# Designing a minibinder for ATP synthase subunit delta

The target is ATP synthase subunit delta from Gammaproteobacteria.

Target sequence (possibly a single domain): MERWSEMLRLFRAVVSDPAMAEIIANPRVERTKLIELISNIGGKTFAKTTHNFLKVLVYHGRLTLVPEIAELFEEQRRDEEGKARVEVVSAFKLSPTHADAIAQAMTKRLDREVDLTIRIDKSIIGGVIVRAGDLVIDASLRGRLQQLAQELS

Starting minibinder: NNEEDEEEEKEIYSMLAKFNLEETKKMHKELKRELKRNKGDKRKMKMIKLMIKMAKGMMRIFRKMAAQ

The predicted pose of the binder on its target:
Amino acid sequence: MERWSEMLRLFRAVVSDPAMAEIIANPRVERTKLIELISNIGGKTFAKTTHNFLKVLVYHGRLTLVPEIAELFEEQRRDEEGKARVEVVSAFKLSPTHADAIAQAMTKRLDREVDLTIRIDKSIIGGVIVRAGDLVIDASLRGRLQQLAQELS
Amino acid sequence: NNEEDEEEEKEIYSMLAKFNLEETKKMHKELKRELKRNKGDKRKMKMIKLMIKMAKGMMRIFRKMAAQ
């Protein structure tokens, strides 16, 4: 699974490059030269299965489908790994100790390993918001002030 | 089950509020030091005193959130 994810990320990056997109679409570029060019970008990290997959895509003219294939594979990988995506929005730099504590608490709450991403957002004024799918735990100052404003209206 | 889920969410909320309180306490201490360093600069002292008032207000709010 991880090797396929790395391969698909590489292929997605290559296909998405504007210069490469022109080369891929050019009928004057021989299929063997196209395979050779992309293989050279991957270098020695290409496995035999990666090279065979590249050949199949090129010979069937499906290389432009790589972004869609990568998206579908990533969705399947996430389901199989069982990791929950957790976003932490913080008004301040979050310490590694606090980030670890949040990850552990969310692992317990969601009963699965978490993939924690942190984003700084000063618009919440202060504090932290934790999001995991439909679950939102809003411990921000903005959230508290909005709650108080609603209670006073 | 829903009761365990709600209790876990309250614990996480309280934990986050305590983290926020810790950070705000550090900022408050630093602002007090900055106030002493800028004795004699009336414009800076006025701004720093306002920031200290804001930090105290934030600490009060986060304390209440942590107690929930």
């Amino acid at each position: 699974m991880e090797r396929w994810s790395e391969m698909l990320r590489l292929f997605r990056a290559v296909v998405s490059d504007p210069a490469m997109a022109e080369i891929i679409a050019n009928p004057r570029v021989e299929r063997t030269k196209l395979i050779e060019l992309i293989s050279n970008i991957g270098g020695k990290t290409f496995a035999k299965t990666t090279h065979n997959f590249l050949k199949v895509l090129v010979y069937h003219g499906r290389l432009t489908l790589v972004p869609e294939i990568a998206e579908l594979f990533e969705e399947q990988r996430r389901d199989e790994e069982g990791k929950a995506r957790v976003e932490v929005v913080s008004a301040f730099k979050l310490s590694p100790t606090h980030a670890d504590a949040i990850a552990q608490a969310m692992t317990k709450r969601l009963d699965r390993e978490v993939d924690l991403t942190i984003r700084i957002d000063k618009s919440i004024i202060g504090g932290v918001i934790v999001r995991a799918g439909d679950l939102v735990i809003d411990a921000s100052l903005r959230g508290r002030l909005q709650q108080l404003a609603q209670e006073l209206s | 089950n829903n009761e365990e889920d709600e209790e876990e969410e309250k614990e996480i909320y309280s934990m986050l509020a305590k983290f926020n309180l810790e950070e705000t306490k550090k900022m408050h201490k630093e602002l007090k030091r900055e106030l002493k360093r800028n004795k004699g600069d009336k414009r800076k002292m006025k701004m720093i005193k306002l920031m200290i008032k804001m930090a105290k207000g934030m600490m009060r709010i986060f304390r209440k959130m942590a107690a929930q």

Every structure and outcome here comes from computational prediction, not from measurement.

## The two binder helices against the target

Trial 1 makes two changes in the binder's first helix, Y13I and N20Q. Y13 lies against target strand residues I137, D138 and A139, while N20 touches target G127 and hydrogen-bonds to the backbone of A139. Predicted affinity falls, so the starting design stays. The variant cannot be placed reliably on the target, leaving no new contacts to read. Losing the broad aromatic ring or lengthening the hydrogen-bonding side chain could each be responsible.

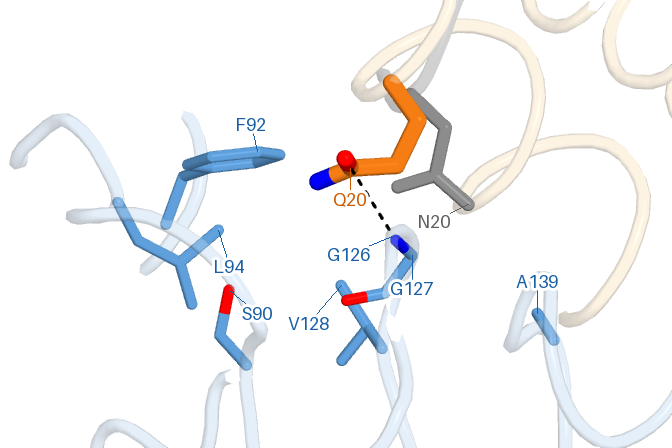
N20Q near target F92, G127 and A139, with the old side chain in gray, the new one in orange and target residues in blue. Dashes in these pictures mark polar contacts in a single prediction; the text counts only contacts that most of the models share.

Trial 2 puts M51K and M58K into the second helix. M51 has no lasting contact with the target, and M58 rests on target L141. Predicted affinity rises sharply, making this the best design so far. K51 remains out of contact, K58 still meets L141, and binder L16 picks up target V128. Lysine's hydrocarbon stem may preserve the packing while its charged tip faces water, but the contacts hardly explain so large a gain, and neither change can be credited alone.

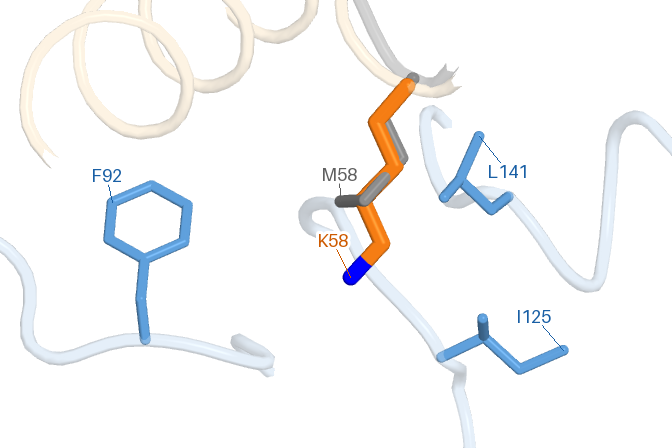
M58K beside target F92, I125 and L141.

Trial 3 tries E9W and E23I in the first helix. E9 touches target L135 and forms a salt bridge with R109, while E23 sits against target F92. The pair comes out far behind in the prediction and is dropped. W9 meets target L135 and I137 but not R109, and I23 moves to target H98. Binder D5 also loses its packing against R109, I12 loses target A105, and N20's backbone partner switches from target A139 to G127. Removing a charge pair may unsettle the helix's position, though E23I could contribute too.

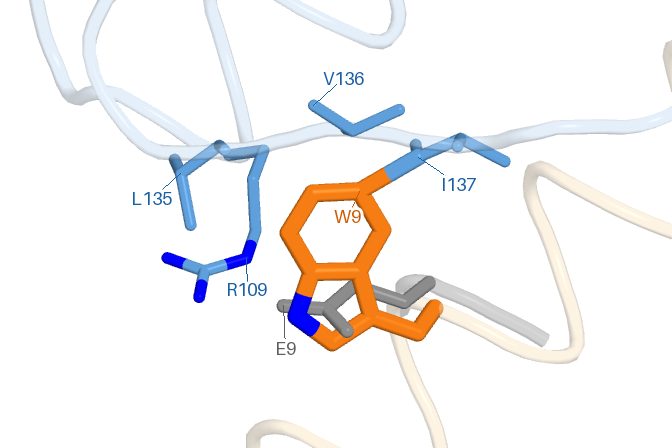
E9W with target R109, L135, V136 and I137.

## The hydrophobic patch between target helix and strands

Trial 4 is L16M alone. Binder L16 nestles among target I102, V128, V130 and A139. The change is predicted to be neutral and is not kept. M16 gives up I102 but adds target I129 and I137, suggesting that a flexible nonpolar chain of similar size finds different, roughly equivalent packing.

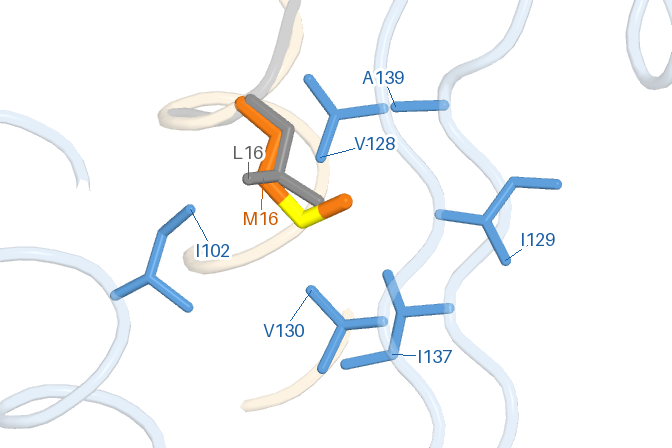
L16M among target I102, V128, I129, V130, I137 and A139.

Trial 5 combines L16M, in that same patch, with M65F. M65, near the end of the binder's second helix, touches target A139 and R144. Predicted affinity falls steeply, and both changes are discarded. No dependable bound arrangement emerges. Since L16M alone is neutral, suspicion falls on M65F, by itself or in combination: a rigid ring may not fit where methionine can bend.

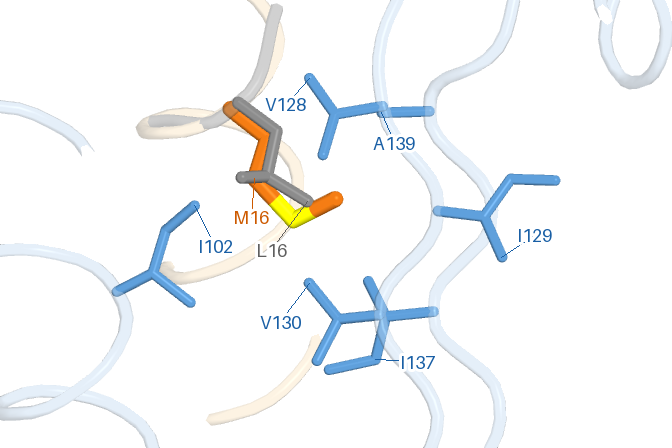
L16M, one of this trial's changes, with target I102, V128, V130 and I137.

Trial 6 makes F19M in the first helix, where F19 lies along target helix residues H98, A101 and I102. The change is predicted to be beneficial and joins the best design so far. M19 keeps H98 and I102 but leaves A101, and binder E9 stops packing against target R109. The gain comes without added contacts, so perhaps the slimmer, more flexible side chain simply fits more comfortably.

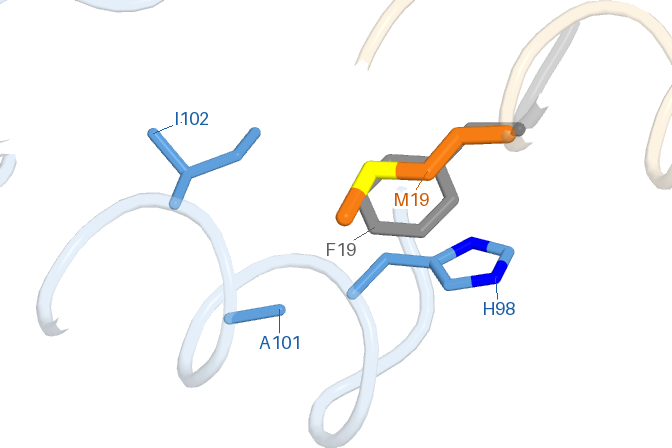
F19M against target H98, A101 and I102.

Trial 7 changes the same position again with M19Q, replacing the methionine that touches target H98 and I102. This comes out behind in the prediction, and M19 stays. Q19 contacts H98 and hydrogen-bonds to its backbone but loses I102. Phenylalanine and methionine both reach that isoleucine, so nonpolar contact there seems worth more than the new hydrogen bond.

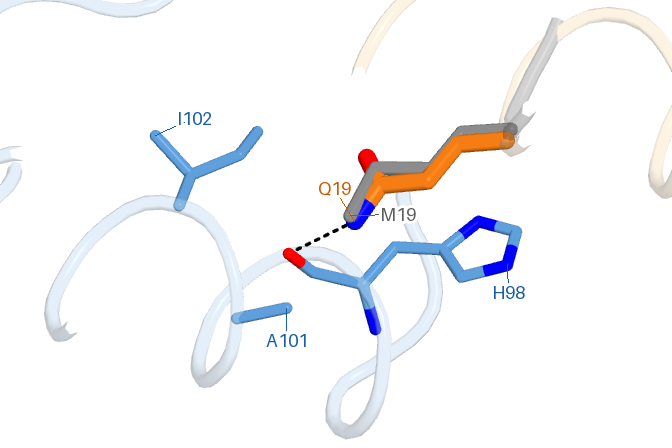
M19Q next to target H98, A101 and I102.

## Around target H98 and the A139 strand

Trial 8 brings E22L and E23D to the first helix. In the best design so far, both glutamates hydrogen-bond to target H98, and E23 also leans against it. The pair is predicted to be deleterious and is set aside. L22 has no persistent target contact, while D23 keeps only its hydrogen bond. Leucine's side chain cannot hydrogen-bond and aspartate has less reach, so either could weaken the modelled hold on the histidine.

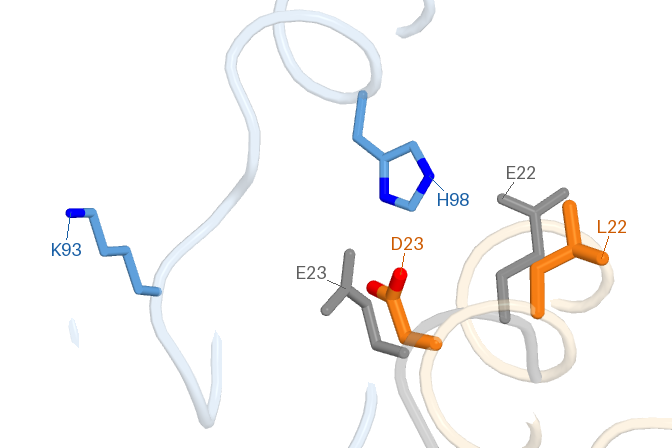
E22L and E23D with target K93 and H98.

Trial 9 pairs Y13I with M19F. Binder Y13 covers target I137, D138 and A139, and M19 meets target H98 and I102. Predicted affinity falls by a wide margin, so neither change is kept. F19 regains target A101, but I13 reaches only I137. Elsewhere, binder E9 gains I137, N20 shifts its hydrogen bond from target A139 to G127, and M65 loses target R144. Undoing F19M probably explains part of the loss. Its size suggests that the smaller, branched isoleucine is also a poor substitute for tyrosine along the strand, consistent with trial 1.

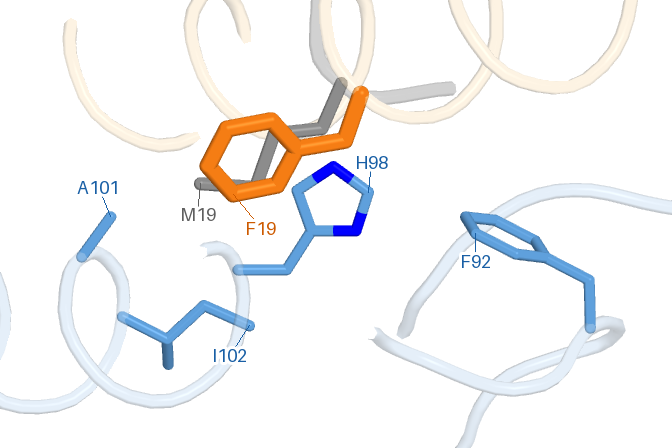
M19F with target F92, H98, A101 and I102.

Trial 10 tests M65Q, at the second-helix methionine that rests against target A139 and R144. The variant comes out behind in the prediction, and M65 remains. Q65 only grazes target A139, S140 and R144. Together with trial 5, this suggests that the site suits a side chain that is both nonpolar and flexible.

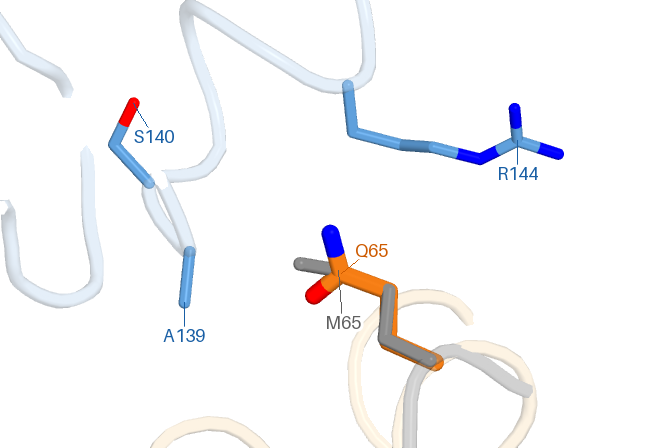
M65Q beside target A139, S140 and R144.

Trial 11 makes M15Y and N20G in the first helix. M15 contacts target A101, I102 and A105, while N20 touches target G127 and hydrogen-bonds to the A139 backbone. Predicted affinity rises, and both changes are carried forward. Y15 keeps only A101 of its old partners but hydrogen-bonds to target H98. G20 loses the backbone hydrogen bond and just brushes target F92 and G127, and binder E9 again packs against target R109. Tyrosine's hydroxyl may help secure the histidine, or glycine may ease crowding by the target's loops; this trial cannot separate the two.

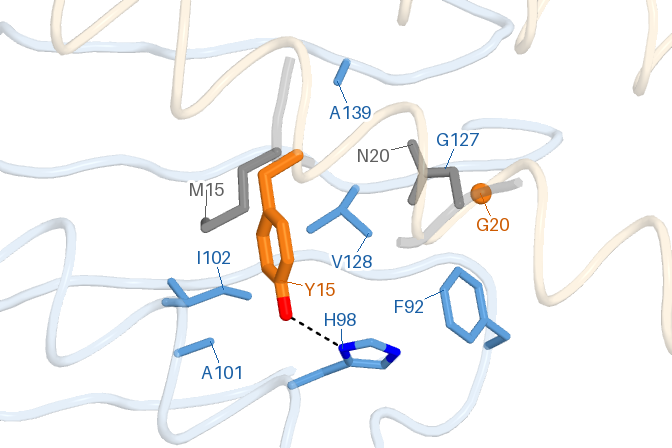
M15Y and N20G with target F92, H98, A101, G127 and A139.

## The binder surface around the interface

Trial 12 is K46A, at a second-helix lysine with no stable target contact. The change is predicted to be neutral and is not adopted. A46 makes no lasting contact either, so the lysine's charge and length appear dispensable.

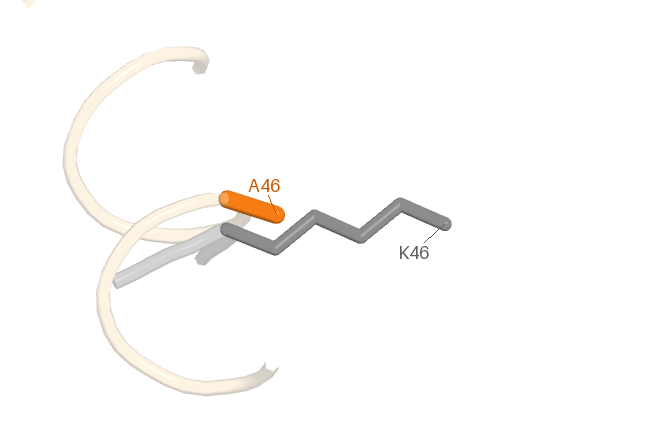
K46A, with no target residue near enough to draw.

Trial 13 combines R33K in the first helix with K56E in the second. Neither original residue consistently touches the target. Predicted affinity holds about level, and the best design so far stands. The new side chains are likewise unengaged, which probably explains why even a charge reversal matters little.

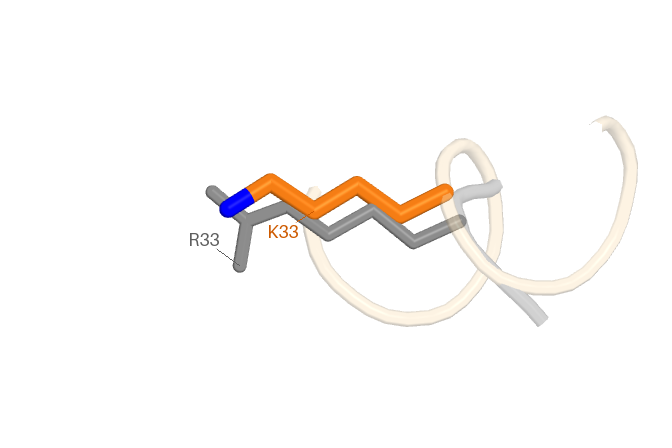
R33K, with no target residue in drawing range.

Trial 14 pairs K56E with N2H, in the binder's N-terminal loop. Like K56, N2 has no regular partner on the target. The pair comes out about even in the prediction and is not kept. Neither H2 nor E56 finds a partner, so the interface probably changes little.

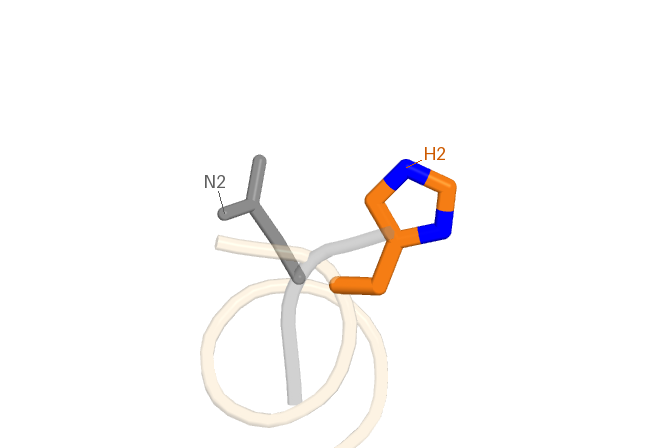
N2H, one of this trial's changes, with no target residue close enough to show.

Trial 15 makes N2H by itself, again replacing the asparagine that lacks a lasting target contact. Predicted affinity is essentially unchanged, and N2 stays. H2 remains unengaged. This also makes it unlikely that trial 14 conceals a gain and a loss that cancel.

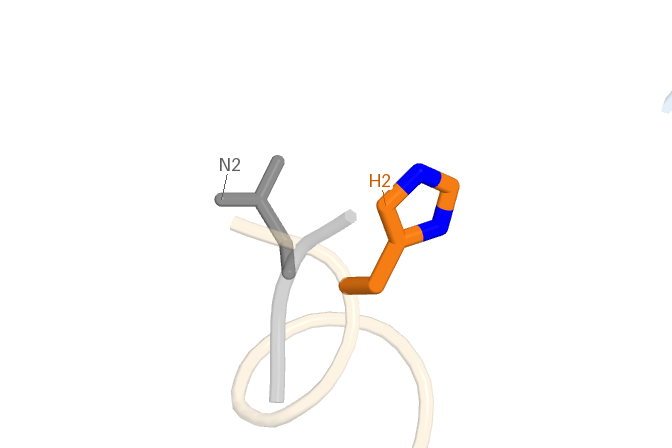
N2H alone, with no target residue near enough to appear.

Trial 16 introduces L50R and K53M in the second helix, where neither residue keeps contact with the target. The pair is predicted to be neutral and is left out. R50 and M53 form no stable contacts either, suggesting that trading charged and nonpolar character here has little bearing on the interface.

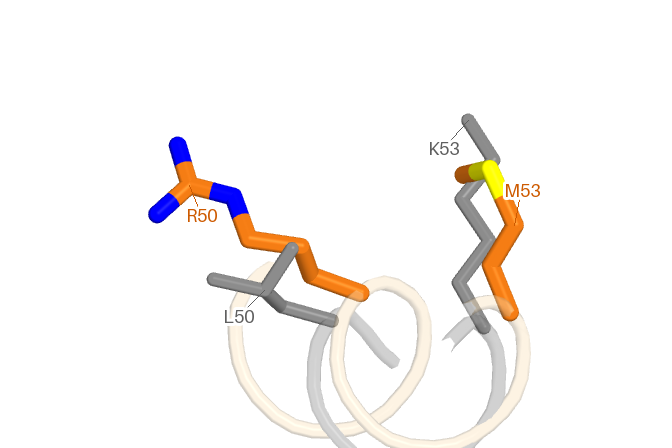
L50R and K53M, with no target residue close enough to draw.

## What the target wants from a binder

The best design overall comes from trial 11. It carries M15Y, F19M, N20G, M51K and M58K, has a confidently modelled interface, and comes out far ahead of the start in the prediction.

Final sequence: NNEEDEEEEKEIYSYLAKMGLEETKKMHKELKRELKRNKGDKRKMKMIKLKIKMAKGKMRIFRKMAAQ

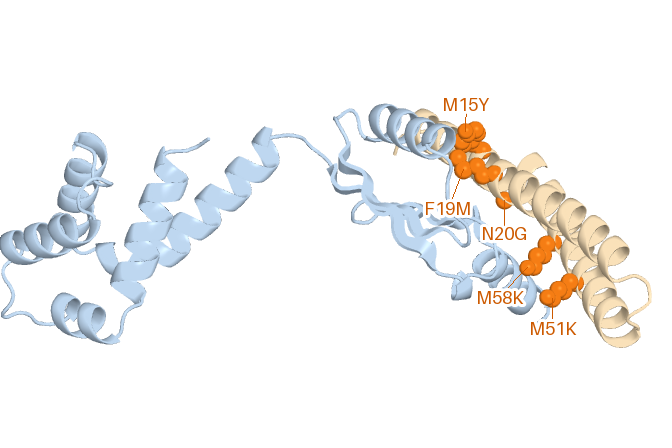
The whole final complex, with the target in pale blue, the binder in pale orange and side chains that differ from the start as orange spheres.

The predictions favor a first helix that lays nonpolar side chains between the target's helix and strands. Binder I12 meets target A105, R109 and I137. Position 16 takes leucine or methionine against target V128 and V130, and position 19 prefers methionine to phenylalanine or glutamine against target H98 and I102. Binder Y13 spans target I137 to A139, and both variants with isoleucine there fall behind, though each carries a second change.

Polar contacts flank this core. Binder D5 and E9 form salt bridges with target R109, Y15 and E22 hydrogen-bond to target H98, and E23 rests on target F92. Glycine at binder position 20 is favored together with Y15. On the second helix, K58, I61 and F62 gather around target L141, with K58 favored together with K51, while flexible, nonpolar M65 suits target A139 and R144.

The predictions argue against glutamine at binder positions 19 and 65, probably against phenylalanine at 65, and against the paired replacements tried for the glutamates at 9, 22 and 23. The changes tried at binder positions 2, 33, 46, 50, 53 and 56 leave predicted affinity about where it is.